How can a small protein hold on to a surface where greasy leucine and methionine side chains lie among charged and polar ones? It has to cover the hydrocarbon while leaving the polar groups with partners or with access to water. That was the problem posed by this site on molybdenum cofactor guanylyltransferase from Cyanobacteriota. Every structure and binding outcome here was predicted by computer, and none was measured.

The target sequence was: MLSGGESRRMGGDKALLPHPEGGTWLERSLRMLAQLEMPISLLSRHGAHLELAEELALELAPGSPMTALAEPPPWEGPLLALHRLMQQHPNEQLLLCPVDMPHLSLAALQTLLADAATGSPTRLHLAHDGERLQPLLGLYPSSPPIRAHLAAAVQRGERRLQSWLATLPCQAVPLDPRAIRNVNRPEPSQMA

The starting minibinder, 63 residues long, was: MKNIEIEFLNSDYSPEFDVKKYRYRVIIDGEEYLFIVLDIDGKLLAIVKKDGKYLRLIVILIN

Here is the predicted structure of the unmutated complex.
């Protein structure tokens, strides 16, 4: 069942970049996720991200409770971040979302959620852009077996998300490649 | 036989994200739930809450 809302470790300054449709990339992502009426967790090492989430939580009020989680050191990539999120949200289905998809839409999320609902609840359901998996956008069951499997991998020193995912049954979910495009630099304003 | 009562409560629309929301009070065998139906481009999701807390998602397949 979907319960976790979106959370992920935020990279550098990208989260605070201005969005062509207004606000920052982080703010727009959080406002979009709030439309789903589910709890949201933001995991970030950056105080500015946590402050933004706390301000939005007050504005967006009880429909989507929002929790700002400070990621403690060491900051060793998305696999460790996912491990921390699963520990905070046991026995929930986590919708993981990255901030570097500034064009992510509710329509794309709806497709992902609908595919997961018709599939096995114990499988990982990961976005696919037609050429490659986008594993930072996906549904991760925080079940006892998955948490134990991830914890063991992290304890053995695994830090690569893709290497851990290769050991698990994953369902690829085709989504609109424009909606899930990773953007690694500021985008110019779209002036017509 | 299950006893199901459904009462429409309210609706709203988010123009920024083009999502329509419809809220229903649903009573199933004496237990009260809030169903929030999200219409995103004509595709429906139902968010089920009990006592203000998220319970589950239901996808309504259309076509």
């Amino acid at each position: 069942m979907l319960s976790g809302g979106e959370s992920r470790r935020m990279g550098g300054d990208k989260a605070l970049l201005p969005h062509p449709e207004g606000g920052t990339w982080l703010e727009r992502s959080l406002r979009m996720l709030a439309q789903l009426e589910m709890p949201i967790s933001l995991l970030s090492r950056h105080g500015a991200h946590l402050e933004l989430a706390e301000e939005l939580a007050l504005e967006l009020a009880p429909g989507s409770p929002m929790t700002a989680l400070a990621e403690p050191p060491p900051w060793e990539g998305p696999l460790l971040a996912l491990h921390r999120l699963m520990q905070q949200h046991p026995n929930e289905q986590l919708l993981l979302c990255p901030v570097d998809m500034p064009h992510l839409s509710l329509a794309a999320l709806q497709t992902l959620l609908a595919d997961a609902a018709t599939g096995s609840p114990t499988r990982l359901h990961l976005a696919h852009d037609g050429e490659r998996l986008q594993p930072l956008l996906g549904l991760y069951p925080s079940s006892p077996p998955i948490r134990a499997h991830l914890a063991a991998a992290v304890q053995r020193g695994e830090r690569r998300l893709q290497s851990w995912l290769a050991t698990l049954p994953c369902q690829a979910v085709p989504l609109d490649p424009r909606a899930i495009r990773n953007v690694n630099r500021p985008e110019p304003s779209q002036m017509a | 036989m299950k006893n199901i009562e459904i009462e429409f409560l309210n609706s709203d629309y988010s123009p920024e994200f083009d999502v329509k929301k419809y809220r229903y009070r649903v009573i199933i065998d004496g237990e009260e739930y809030l169903f929030i139906v999200l219409d995103i481009d004509g595709k429906l999701l139902a968010i089920v809450k009990k006592d203000g807390k998220y319970l589950r998602l239901i996808v309504i397949l259309i076509n």

At the outset, the binder's F17 lay against a target helix, its I40 rested on another, and its K21, R23 and K49 formed salt bridges with target E37. Each mutant was compared with the parent sequence, meaning the best design up to that point, and its edits were carried forward only if it came out ahead.

The first mutant combined L57K and N63I. Binder L57 had leaned on target L113, while N63 had no lasting contact. Computed binding went up, and both edits were kept. The binder shifted: K57 made a salt bridge with target E92 and a backbone hydrogen bond with Q93, while I63 met target L43 and L96 and paired its backbone with C97 and V99. This strand pairing probably helped, although neither edit could be credited alone.

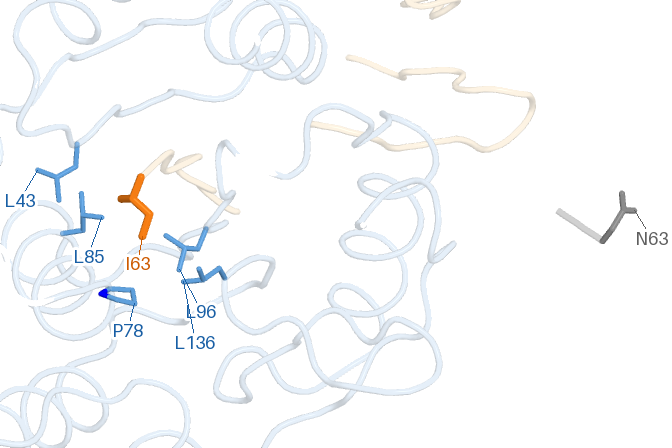
N63I near target L43 and L96, with the old binder laid onto the new pose, the old side chain gray, the new one orange and target residues blue. Each close-up shows one of several predicted models, with close polar atoms joined by dashes; a bond that most other predictions lack is treated as absent in the text.

Next came P15E and V59N. The binder's loop residue P15 had no steady partner, and V59 touched target H89 while pairing its backbone with Q93 and L95. The mutant was predicted to bind more tightly and became the parent sequence. E15 also went unpartnered, but N59 kept the pairing and hydrogen-bonded to target H89 and E92, suggesting that an amide suited this polar spot.

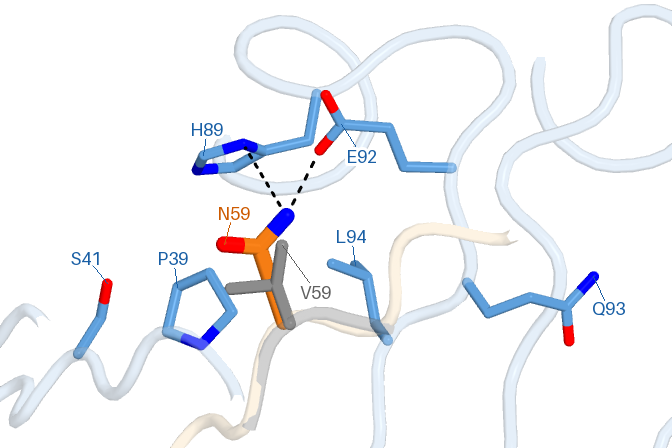
V59N beside target H89, E92 and Q93.

L38W and I40W enlarged two residues on one binder strand, where L38 had touched target L36 and I40 had covered target L106, A107 and Q110. The pair was predicted to be severely damaging. No reliable bound arrangement emerged, so crowding by the two indole rings was only a plausible guess.

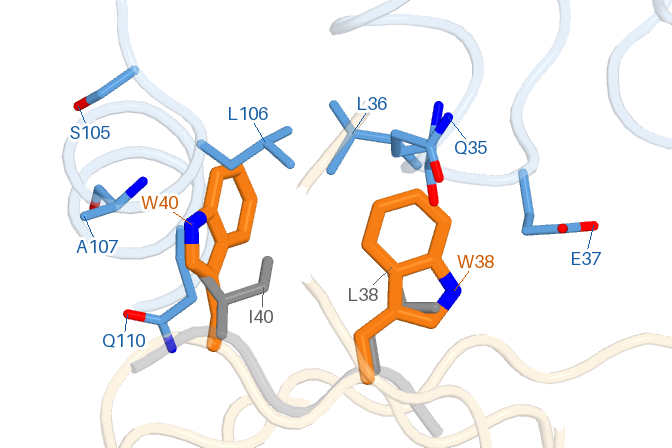
L38W and I40W laid onto the earlier pose, near target L36, L106 and Q110.

In the S14L and K21R mutant, the old serine had grazed target Q35, and the old lysine had hydrogen-bonded to Q35 and formed a salt bridge with target E37. Computed binding fell sharply. The binder could not be placed with confidence, leaving no contacts to explain the loss, though arginine had preserved the positive charge.

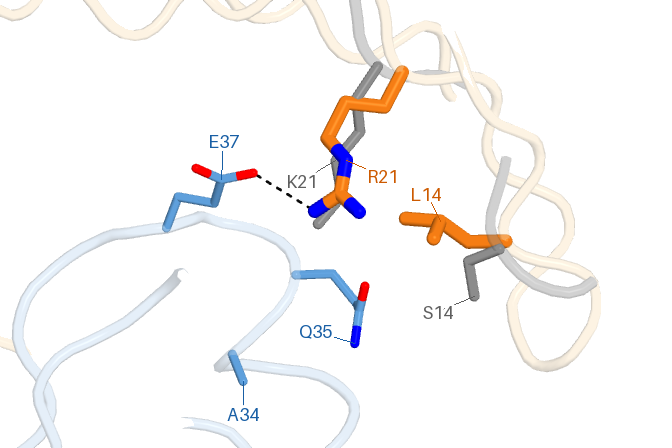
K21R and S14L with target A34, Q35 and E37.

I36K and K43R altered binder residues that rested on target E37 and Q110, respectively. The modelled interaction got much weaker. Yet K36 gained a salt bridge with E37, and R43 hydrogen-bonded to target A107, Q110 and T111. Binder K21 lost some of its hold on target Q35 and E37, so the added lysine may have competed with an established one.

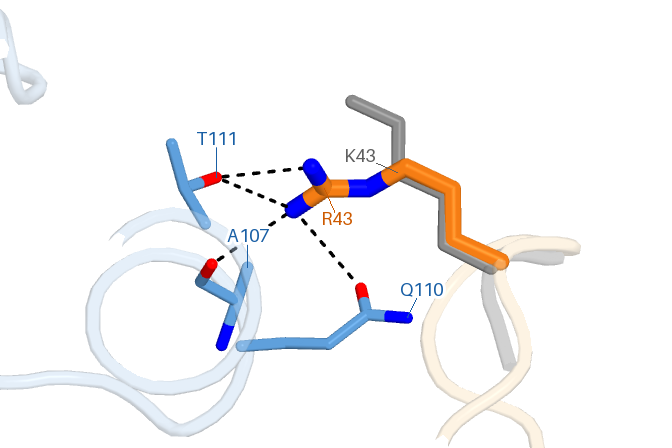
K43R among target A107, Q110 and T111.

S14N was then paired with I62L. Binder S14 only brushed target Q35, whereas I62 sat among target L30, L33, I40 and L42. The edits were predicted to be advantageous, and both entered the parent sequence. N14 hydrogen-bonded to Q35. L62 kept its backbone pairing and exchanged contact with target I40 for S29, C97 and V99. The longer polar reach, the differently branched hydrocarbon or both could have improved the fit.

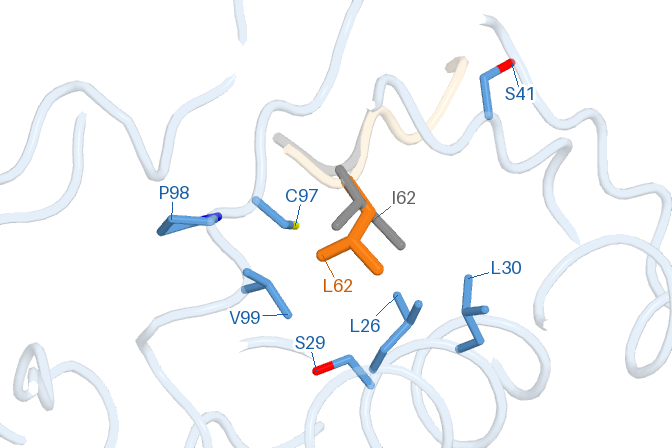
I62L surrounded by target S29, L30, C97 and V99.

E16W and I60L followed. Binder E16 had formed a salt bridge with target R28, and I60 had nestled among target L33, L36, M38, I40 and L95. This mutant was inferior by the score. W16 lay against target G22, R28 and R31 and bonded to the E21 backbone, while L60 kept its neighbours and added target P39. Losing the charge pair or isoleucine's strand-friendly branching may have outweighed those additions.

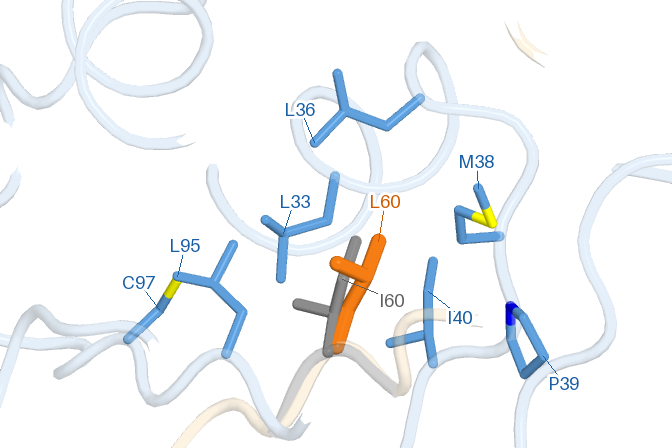
I60L amid target L33, M38, P39 and L95.

F17D and I40T put polar groups at two hydrophobic binder positions. F17 had spanned target R28, R31, M32, Q35 and L106, and I40 had covered L106, A107 and Q110. Predicted binding dropped steeply. D17 lost both arginines, and T40 let go of L106 while hydrogen-bonding to Q110. Poorer hydrophobic cover of the target helices was the likely cost.

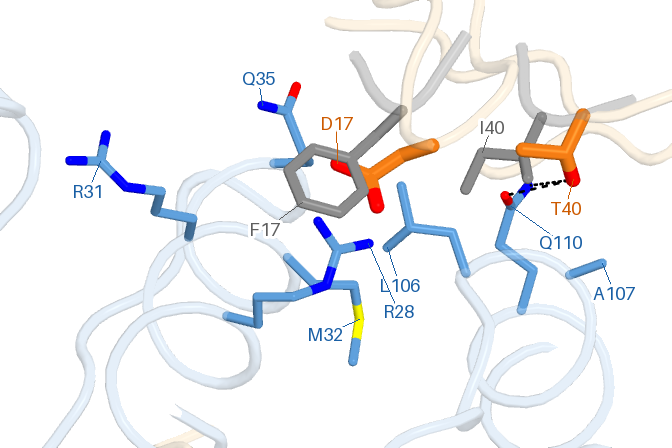
F17D and I40T with target R28, M32, L106 and Q110.

V19F and L62Y introduced aromatic rings. Binder V19 had touched target L106, and L62 had occupied the pocket around target L30, L33 and V99. The mutant was predicted to bind far more weakly. Y62 reached target L26 and hydrogen-bonded to S29, while F19 reached target Q35. Binder N14 and K21 both lost contacts with that glutamine, suggesting that the phenylalanine intruded on their network.

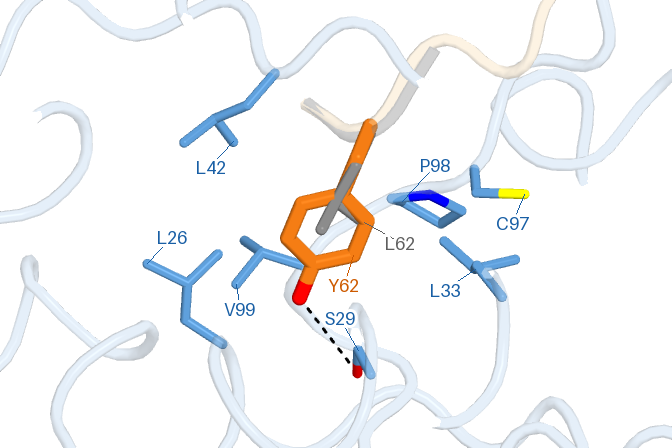
L62Y near target L26, S29, L33 and V99.

F17D and I60L were also tried together, changing the binder's ring beside target M32 and its isoleucine beside target L33 and L95. Computed binding went down a long way. L60 again added target P39, but D17 retained only Q35 and L106. The missing ring seemed a likely cause, though the leucine's share could not be separated.

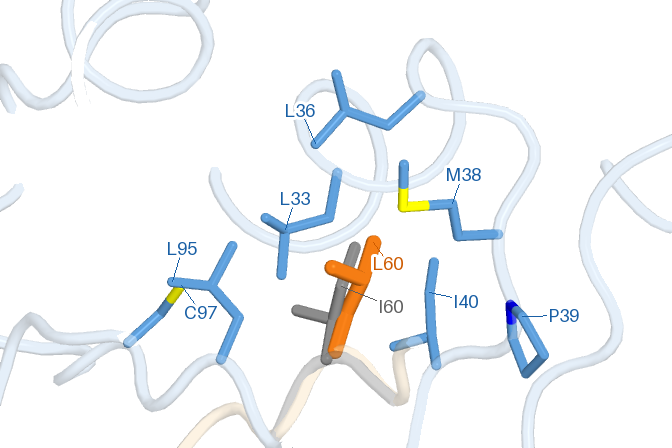
I60L with target L33, L36, P39 and L95.

Another mutant carried I40T and K57M. Binder I40 had lain on the helix bearing target L106 and Q110, and K57 had engaged target E92 and Q93. It was greatly inferior by the score. The pose moved, T40 traded target A107 for a hydrogen bond to Q110, and M57 turned to target M1, L113 and A117. The lysine's salt bridge may have helped hold the binder's terminal strand in place.

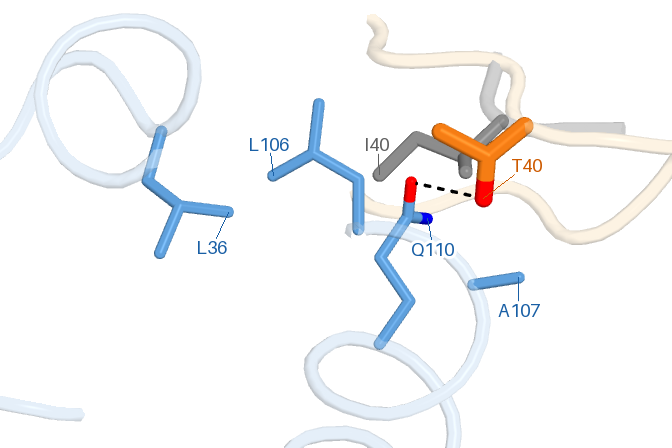
I40T beside target L106, A107 and Q110.

N59M and L62Y both fell on that strand, where N59 had bonded to target H89 and E92 and L62 had filled the pocket by target L30. The modelled interaction weakened. Backbone pairing survived, but M59 replaced the amide's hydrogen bonds with packing against target P39, I40, H89 and L94. Y62 added target L26 and P98 without a side-chain hydrogen bond. Unsatisfied polar groups might have offset the extra packing.

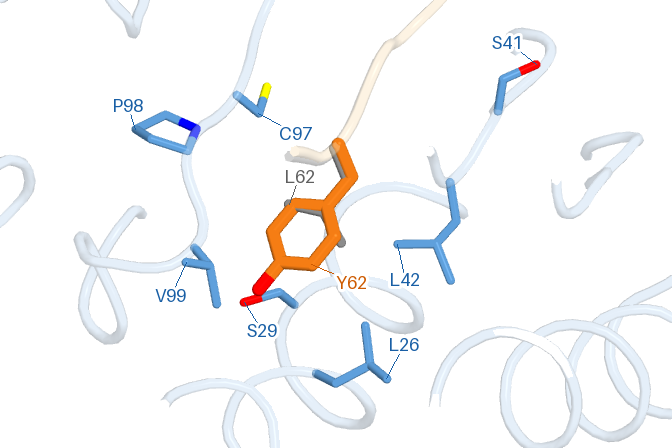
L62Y among target L26, L42, P98 and V99.

F17A and I58L removed the binder's ring from target R28, R31 and M32 and reshaped a side chain that touched target M38. The combination was predicted to be highly damaging. No trustworthy complex was obtained. Alanine presumably covered too little of the helix, but there were no contacts to confirm this.

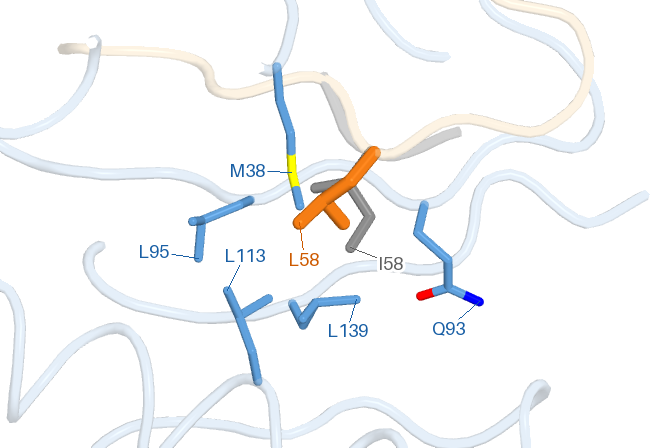
I58L near target M38, Q93 and L113.

K57L restored a starting residue and came with I60Y. Binder K57 had paired with target E92, and I60 had sat in the hydrophobic cluster around target L33 and L95. Computed binding went down. In a shifted pose, L57 returned to target L113, and Y60 had no stable contact, even through its backbone. The lost charge, the bulky ring or both may have unseated the strand.

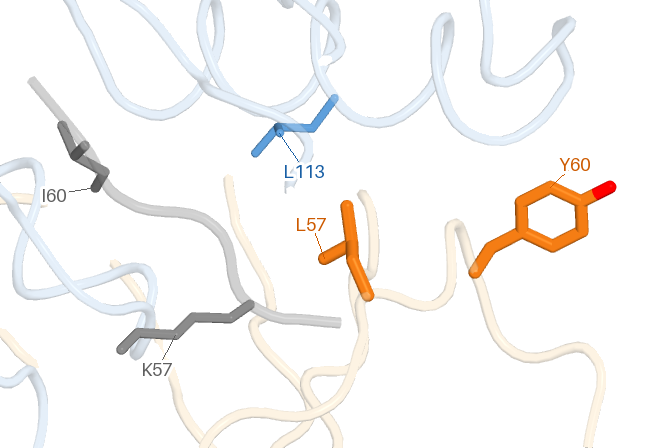
I60Y and K57L with target L113, the old binder laid onto the new pose.

F17W and I58M kept both binder positions hydrophobic, F17 having stretched from target R28 to L106 and I58 having touched target M38. The mutant was predicted to bind much more weakly. W17 kept the same partners, and M58 added target Q93 and L113, which hardly explained the result. The cost may have been indirect, since binder K57 lost its salt bridge with target E92.

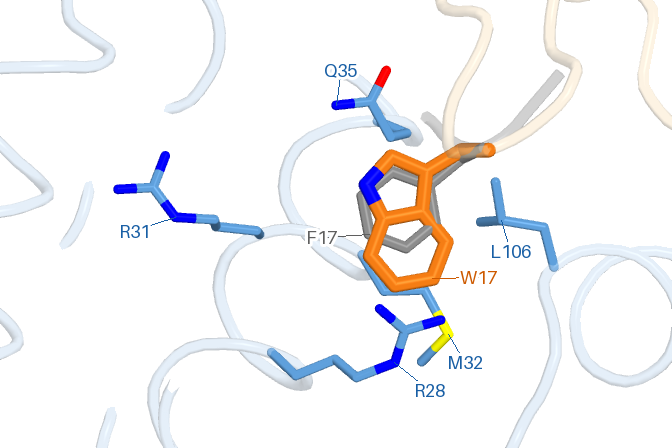
F17W against target R28, R31, M32, Q35 and L106.

L45Q and I60V changed the binder's leucine on target L113 and its isoleucine in the cluster containing target L36. The modelled interaction got weaker. Q45 only skimmed target M38, Q110 and L113, and V60 kept its backbone pairing but no longer reached L36. Both edits plausibly thinned the hydrophobic packing.

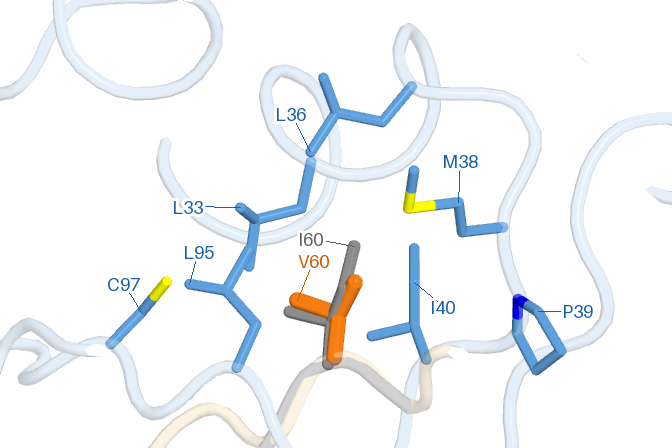
I60V amid target L33, L36, M38 and L95.

F17D and N59V replaced the binder's ring on the target helix and its amide bonded to target H89 and E92. The result was inferior by the score. D17 lost target R28 and R31, while V59 touched H89 and kept its backbone bonds but gave up the amide's. Either loss could have mattered, and the contacts did not show why this decline was milder than in the other F17D mutants.

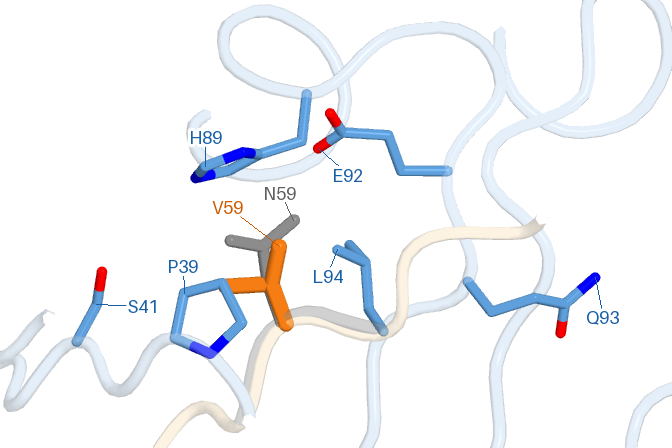
N59V beside target H89, E92 and Q93.

The best design overall was therefore the sixth mutant, carrying S14N, P15E, L57K, V59N, I62L and N63I. It was predicted to bind far more tightly than the start, with a confidently modelled interface.

Its sequence was: MKNIEIEFLNSDYNEEFDVKKYRYRVIIDGEEYLFIVLDIDGKLLAIVKKDGKYLRKINILLI

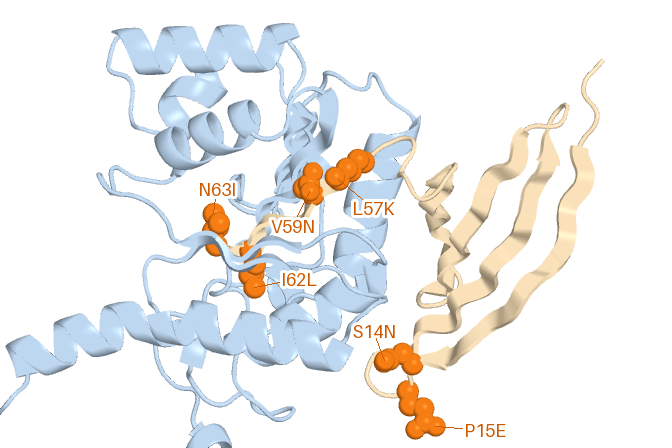
The whole final complex, with the target pale blue, the binder pale orange and side chains that differ from the start as orange spheres.

What, then, did this target want? The predictions favored a terminal binder strand that paired its backbone with target P39 to L43 on one side and Q93 to V99 on the other. Along it, they favored lysine at 57 and asparagine at 59 near target E92, followed by aliphatic side chains at 60 to 63, notably isoleucine at 60 and leucine at 62. On the target helices, the preferred binder offered phenylalanine at 17 and medium-sized hydrophobic residues at 19, 38, 40 and 45. Its N14, E16, K21 and R23 supplied polar partners for target R28, Q35 and E37.

Because the edits came in pairs, these single-position preferences remained inferences. Within that limit, the predictions argued against large aromatics at binder positions 19, 38, 40, 60 and 62, against polar replacements at 17, 40 and 45, and against new contacts gained at the expense of those made by K21 and K57.